# Fitting a Small Helical Binder to a Greasy Strand on LY86

The surface covered here is mostly one exposed strand of the target, rich in greasy and aromatic side chains, with a positively charged residue near one end and a proline-containing loop alongside. The target is bovine LY86, also called MD-1, a protein known as the partner of the immune receptor RP105. The binder is a 77-residue minibinder. Every structure and every outcome below is computed; nothing here has been measured in an assay.

Target sequence, LY86: MKGFAAALLIWTLLSPRRAGGEAWPTHTACRNGNLQVLYQSCDPLQDFGFSVDQCARQLKPNINIRFGMVLREDIEQLFLDVALFSKGLSILNFSYPVCEVDLPKFSFCGRRKGEQIYYAGPINNPGFEIPEGDYQVLLELYNQDHATVACANATVLYS

Starting binder sequence: MFRELRRKLKKLAKELGLSEEEVYASIGLEPNPRDLEAFVSFLRQLRKGGFRVHFNFKNLTEEQKERIKEFFEEELR

Backbone model:
Amino acid sequence: MKGFAAALLIWTLLSPRRAGGEAWPTHTACRNGNLQVLYQSCDPLQDFGFSVDQCARQLKPNINIRFGMVLREDIEQLFLDVALFSKGLSILNFSYPVCEVDLPKFSFCGRRKGEQIYYAGPINNPGFEIPEGDYQVLLELYNQDHATVACANATVLYS
Amino acid sequence: MFRELRRKLKKLAKELGLSEEEVYASIGLEPNPRDLEAFVSFLRQLRKGGFRVHFNFKNLTEEQKERIKEFFEEELR
């Protein structure tokens, strides 16, 4: 009985938090008029900070962002995957090599597991006009070993 | 150009035994020319920016998915 009860307590303490509101808090990346961009970490182990300096229907190329996180994995290489959802259906994925060998790199490329990184500066985005509607975007960063480095659910609300 | 894009998509839908609405739904769009043009323009900008694009069509046979993928790849050339 004692070992059985202790095992149950350990299992309970090791289980992730649950319930409809037990996920990481939802943050605002930007807001301007009828446009809002919200995000929530989908990484069960950590939350992270993120913001953008531009919140407009006409998105300029190379917008400036800020983000910070603790690295769960080494990032000799780093890849971004983006899944775009409309009405709950994933319709499009696209990927981008953020950190690669012998390419121009962000200041955080090549850092190791356990290091805290912070970035403030431009990213490589195309310019485009955001269509009206609500969109869900899943963003995932993963390294050379296909290990998840960061995960975010983003919601774009534009009416 | 944009009337031609919708016309080509409508023709493709008929060839695949799908309604135009079903094809738009498979890519998360409402059936209107503005949204289709914006979608294709967005895809072109992603490719120019160095992104690789992968479609995740839903509720389609593998043949239908491949034909629609080929349609968009041709428009992106």

In the modelled starting complex, the binder's helix 3 lies over the target's L92, F94, P126 and F128, using F42, L43, Q45 and L46. Next comes F51, in a loop, against the target's F94 and Y96. The binder's short strand 1 then runs beside the target strand: the backbones of R52 and H54 hydrogen-bond to those of the target's S95 and N93, while V53 and the following F55 rest on L92. N56 hydrogen-bonds to the target's S90 and N93. Off to one side, E30, in the loop before helix 3, forms a salt bridge with the target's K87.

## Helix 3 beside the proline loop

The first candidate carries Q45A/L76I, one mutation on helix 3 and one in the loop near the binder's C-terminus. Its predicted affinity for the target is improved, so both mutations are carried forward. Q45 rests on the target's P126, and A45 still does, with a shorter, nonpolar side chain. Residue 76 has no lasting contact with the target before or after. The binder's F39 also gains contact with the target's L92. A smaller, less polar neighbor may suit the proline, but the two mutations come together and neither can claim the gain.

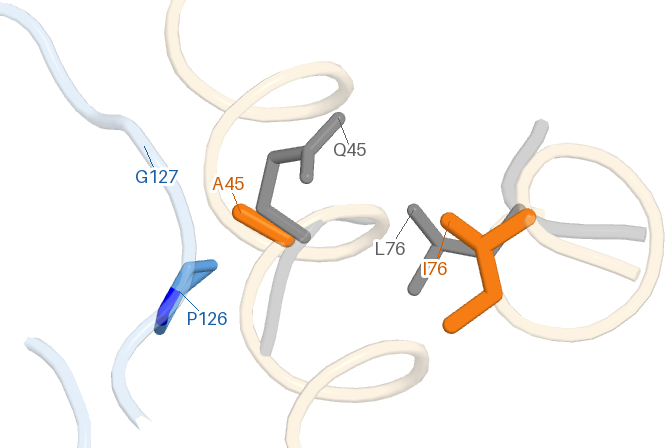
Q45A/L76I beside the target's P126 and G127, with the old side chains in gray, the new ones in orange and the target's residues in blue. Here and below, any dashes link polar atoms that lie close in one sampled model; the text follows the consensus of the predictions, so the two can differ.

The next candidate, A45R/G49A, changes two positions on helix 3. Its predicted affinity stands below that of the best design so far, which is kept. A45 sits against the target's P126, and G49 only grazes the target's Y96 and N124. The model settles on no reliable placement for either new residue, so the new contacts can't be read. A long, charged arginine is an unlikely match for a proline, though G49A may contribute to the loss.

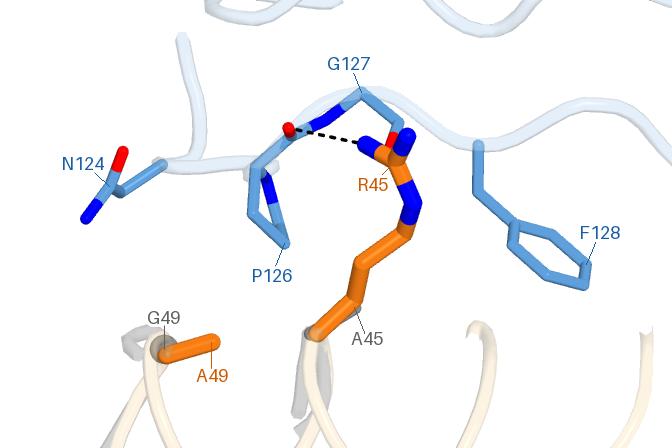
A45R/G49A near the target's N124, P126, G127 and F128.

A45L/G49R tests the same two helix 3 positions with different side chains. Within the binder, this pair is predicted to decrease affinity for the target, and the best design so far stays in place. Again the starting point is A45 on the target's P126 and G49 lightly touching Y96 and N124, and again the mutant residues have no dependable modelled position. Leucine is nonpolar, so polarity alone can't account for both pairs. Added bulk is a reason that would fit both, but the mutations are not separated.

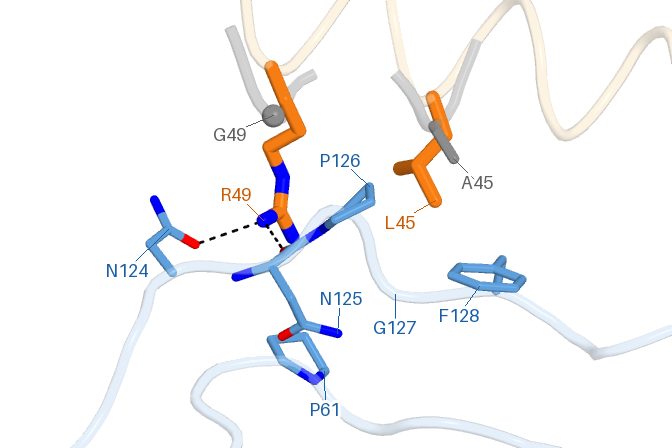
A45L/G49R near the target's P61, N124, N125, P126, G127 and F128.

## From helix 3 into the strand

L43F/G50K pairs a helix 3 mutation with one in the loop that follows. Compared with the best design so far, the predicted binding outcome is a loss, and the pair is dropped. L43 rests on the target's L92, while G50 makes only light contact with the target's S95, Y96 and P97. Neither replacement is placed reliably. Both are larger than what they replace, which may crowd the surface, but the pair doesn't show which one does the harm.

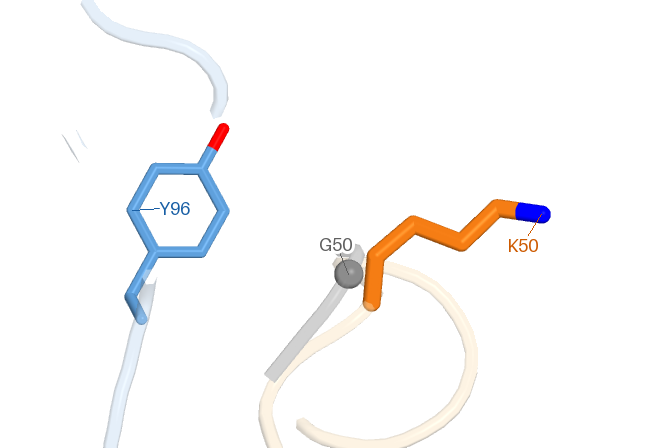
G50K, from the L43F/G50K candidate, near the target's Y96.

F51L is a single mutation in the loop leading into strand 1. As far as binding the target goes, it is predicted to be strongly detrimental, and F51 stays. That phenylalanine lies against two aromatic residues of the target, F94 and Y96. Leucine is also greasy but has no ring, and the model finds no trustworthy pose for it. Because this mutation stands alone, the large predicted loss belongs to it, and the missing aromatic ring is the likely reason.

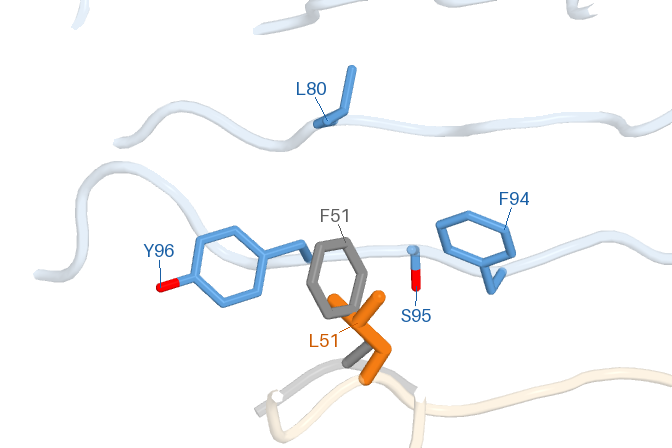
F51L near the target's L80, F94, S95 and Y96.

A45N returns to helix 3 with a single mutation. This binder is predicted to be looser than the best design so far, so A45 remains. The contacts could suggest otherwise: N45 still rests on the target's P126 and adds a hydrogen bond to the backbone of G127. The backbone of the binder's N56 also gains a bond to that of the target's I91. Against this, F39 loses its contact with the target's L92. Asparagine is larger and more polar than alanine, and the added bonds apparently don't repay the cost of placing it here.

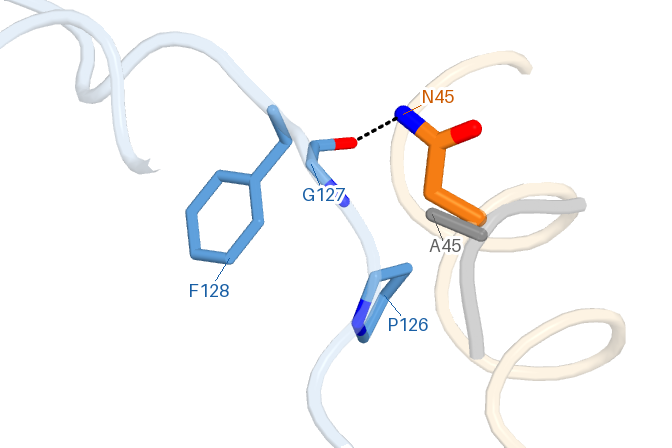
A45N near the target's P126, G127 and F128.

N56Y changes the loop just after strand 1. Affinity for the target after this mutation is predicted to be greatly reduced, and N56 is retained. The asparagine hydrogen-bonds to the target's S90 and N93 and touches I91. The tyrosine has no clear modelled position, so the fate of those contacts is unknown. Its much larger side chain probably doesn't fit where asparagine does.

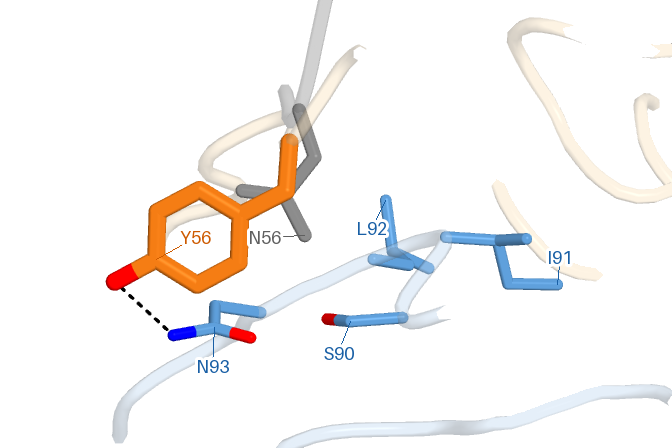
N56Y near the target's S90, I91, L92 and N93.

## The start of helix 3 and the loop after the strand

F39Y sits near the start of helix 3 and adds a single hydroxyl group to the ring. Its predicted affinity stands above that of the best design so far, and Y39 is carried forward. F39 touches the target's L92; Y39 touches both I91 and L92. Elsewhere, the binder's H54 gains contact with the target's F94 and a hydrogen bond to S95. Tyrosine keeps the aromatic ring that suits these greasy neighbors, while its polar hydroxyl may be tolerated here. How the change reaches H54 is not clear from the contacts.

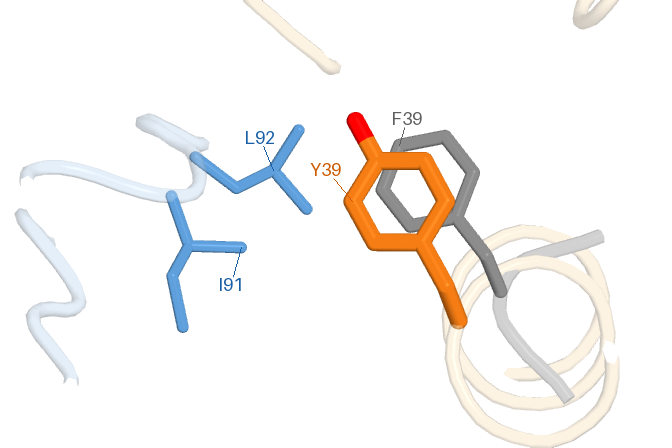
F39Y near the target's I91 and L92.

D35K/N56V joins a mutation at the start of helix 3 to one in the loop after strand 1. Together they are predicted to increase the binder's affinity for the target, and both are kept. D35 has no lasting contact, whereas K35 hydrogen-bonds to the backbone of the target's E132. At position 56, the asparagine's bonds to the target's S90 and N93 give way to valine's contact with L92 and N93. The binder's K58 also gains a hydrogen bond to the backbone of S90. A positive charge near an acidic residue and a greasy side chain near a leucine both make chemical sense, but the gain belongs to the pair.

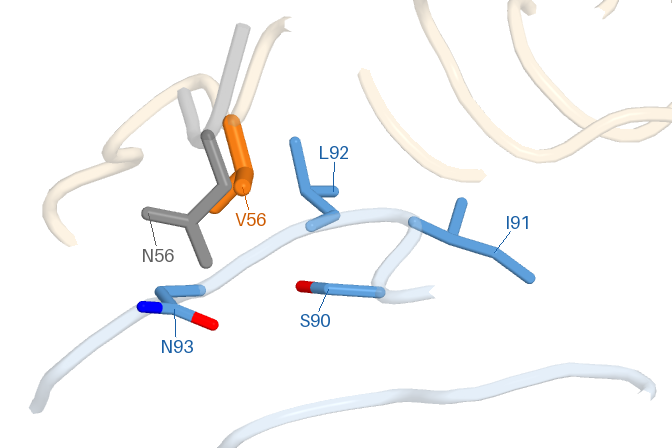
N56V, from the D35K/N56V candidate, near the target's S90, I91, L92 and N93.

## The charged loop and the strand edge

E30K/H54E changes the loop before helix 3 and a residue on strand 1. Set against the best design so far, the predicted binding outcome is a heavy loss, and neither mutation is kept. E30 forms a salt bridge with the target's K87; K30 has no lasting contact. H54 contacts the target's N93 and F94 and hydrogen-bonds to S95, whereas E54 retains only the backbone bond to N93. K58 loses its bond to S90 as well. Placing lysine opposite lysine is likely to be unfavorable, but the share due to H54E can't be separated.

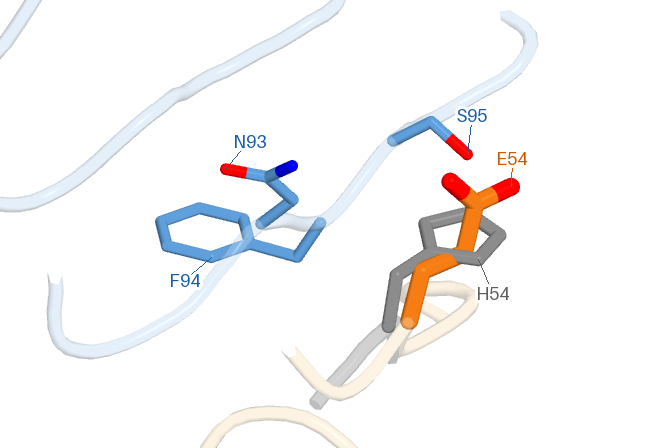
H54E, from the E30K/H54E candidate, near the target's N93, F94 and S95.

I27V/E30R pairs the end of helix 2 with that same charged loop. For binding the target, the combination is predicted to be severely detrimental, and the best design so far is unchanged. I27 only brushes the target's S90 and I91, while E30 holds the salt bridge with K87. Neither new residue has a reliable modelled position. Arginine, like lysine, brings a positive charge toward the positive K87, which probably matters more than trimming a lightly used isoleucine, though the two are not tested apart.

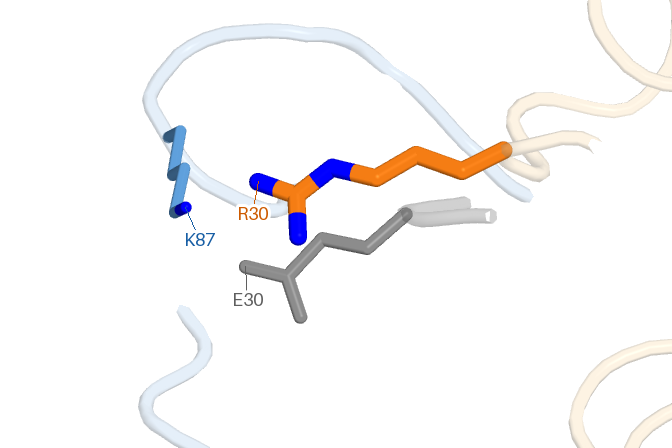
E30R, from the I27V/E30R candidate, near the target's K87.

## The middle of helix 3

A38K is a single mutation on helix 3. The resulting binder is predicted to be looser than the best design so far, so A38 is kept. The alanine rests on the target's P131. The lysine instead forms a salt bridge with the target's E129, while K35 loses its hydrogen bond to the backbone of E132. The new charge pair apparently doesn't make up for the contacts given up.

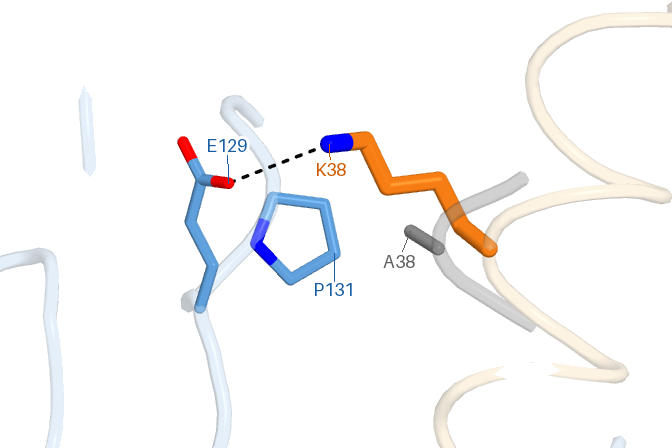
A38K near the target's E129 and P131.

L29F/F42Y combines the loop before helix 3 with the helix itself. Predicted affinity for the target is sharply reduced, and both original residues stay. L29 rests on the target's I91, and F42 lies among four greasy residues: L84, L92, F94 and F128. The model gives neither replacement a dependable pose. A hydroxyl group in such a nonpolar setting may be costly, but L29F could share the blame.

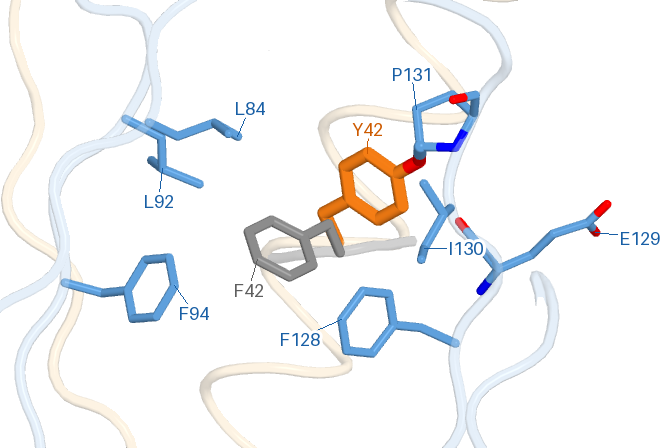
F42Y, from the L29F/F42Y candidate, near the target's L84, L92, F94, F128, E129, I130 and P131.

S41K puts a lysine on helix 3 where serine has no lasting contact with the target. Its predicted affinity stands level with that of the best design so far, and S41 is kept. K41 only lightly meets the target's E129, despite their opposite charges. Nearby, A45 gains contact with the target's G127 and F128, and L46 with F128. Those added contacts bring no predicted benefit, and the model doesn't show why.

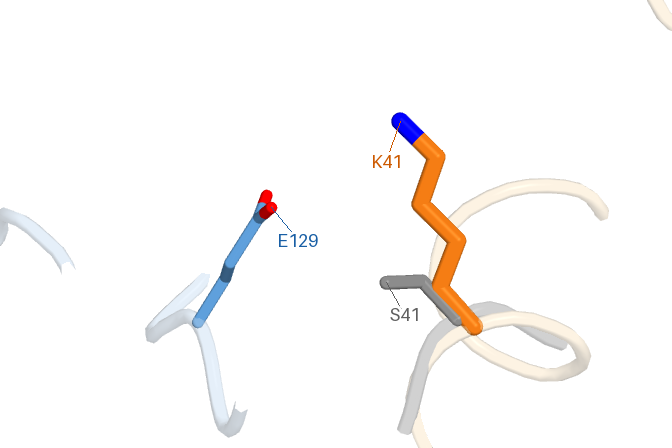
S41K near the target's E129.

## The strand's flanking loops and the L92 contact

K35D/F51I changes the start of helix 3 and the loop before strand 1. Within the binder, this pair is predicted to cause a large decrease in affinity for the target, and it is not carried forward. K35 hydrogen-bonds to the backbone of the target's E132, and F51 lies against F94, Y96 and P126. Neither new residue is reliably placed. Isoleucine, like the leucine tried earlier, lacks the aromatic ring, a probable source of trouble, while the return to a negative charge at position 35 may add to it.

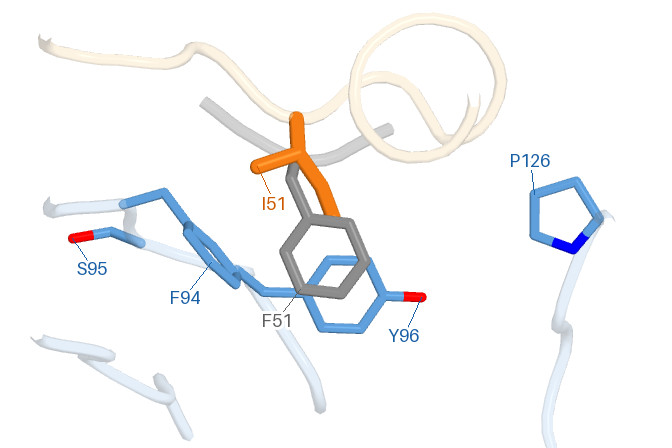
F51I, from the K35D/F51I candidate, near the target's F94, S95, Y96 and P126.

K58S lies in the loop after strand 1. Measured against the best design so far, the predicted binding outcome is a wash, so K58 stays. The lysine's hydrogen bond to the backbone of the target's S90 disappears, and the binder's V56 loses its contact with L92. Neither loss registers in the prediction, which suggests that this bond contributes little.

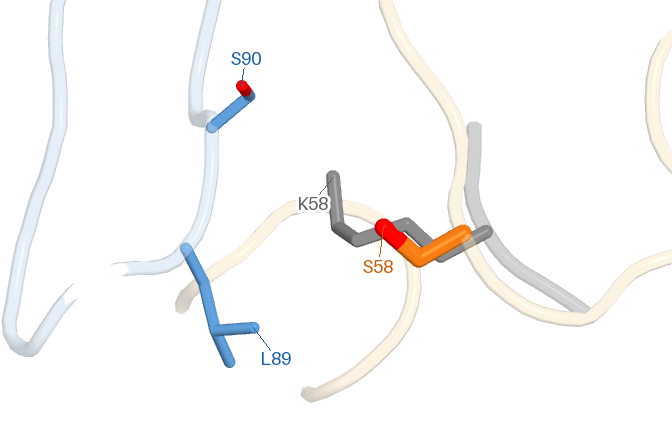
K58S near the target's L89 and S90.

L43V trims a greasy side chain on helix 3. As far as binding the target goes, it is predicted to be beneficial, and V43 is carried forward. Both leucine and valine rest on the target's L92, so the list of contacts doesn't explain the gain. Valine's smaller size may simply fit better.

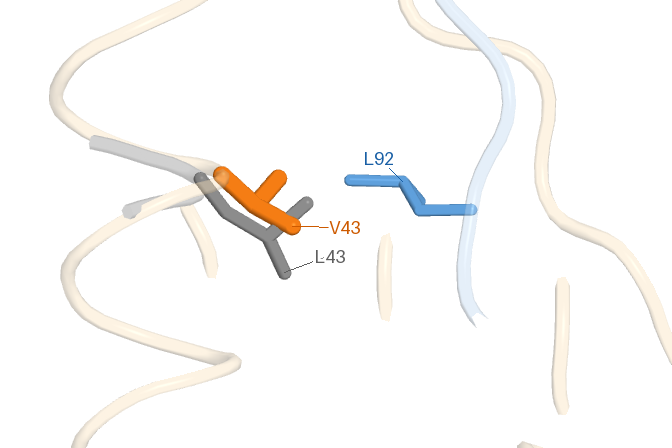
L43V near the target's L92.

The best design overall is therefore the one carrying D35K, F39Y, L43V, Q45A, N56V and L76I. It is predicted to bind far more tightly than the starting design. In its modelled complex, K35 also hydrogen-bonds to the target's Y135.

Final binder sequence: MFRELRRKLKKLAKELGLSEEEVYASIGLEPNPRKLEAYVSFVRALRKGGFRVHFVFKNLTEEQKERIKEFFEEEIR

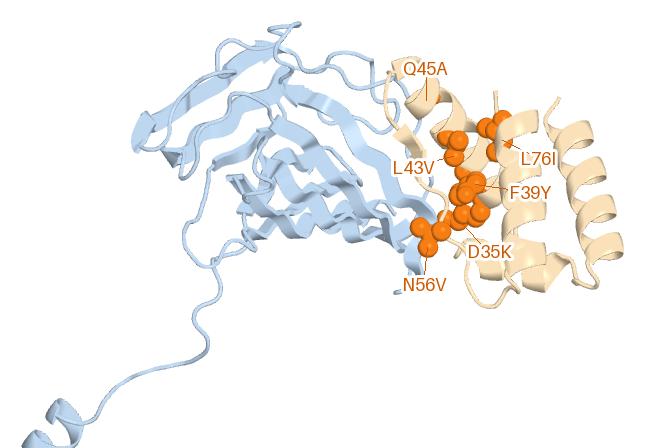
The whole final complex, with the target in pale blue, the binder in pale orange and the side chains that differ from the start shown as orange spheres.

## What this target wants from a binder

The predictions favor a greasy, closely fitted face against the target's L92 and F94. The clearest single requirement is an aromatic residue at binder position 51: F51L alone brings a large predicted loss, and F51I also fares badly, though alongside K35D. F42 seems to play a similar role among the target's leucines and phenylalanines, but its only replacement arrives with L29F.

Size matters along helix 3. Alanine is favored at position 45, where asparagine alone does worse and the bulkier arginine and leucine also lose, each with a change at G49. Alanine is likewise preferred to lysine at 38. Valine beats leucine at 43, and tyrosine beats phenylalanine at 39. After the strand, position 56 rejects tyrosine; valine does well there, although its gain is shared with D35K.

Charge needs the right partner. A negative residue at position 30 suits the target's K87, and both positive replacements coincide with large losses, each in a pair. Lysine at 35 looks favorable near E132, again without an isolated test. H54 is best kept for its contacts along the strand, though its test is also paired.

What to avoid, then, is bulk beside P126, positive charge facing K87 and the loss of the ring at position 51. An extra hydrogen bond or salt bridge is not a gain in itself: A45N and A38K each add one and are still predicted to bind less well, while K58S removes one at no predicted cost.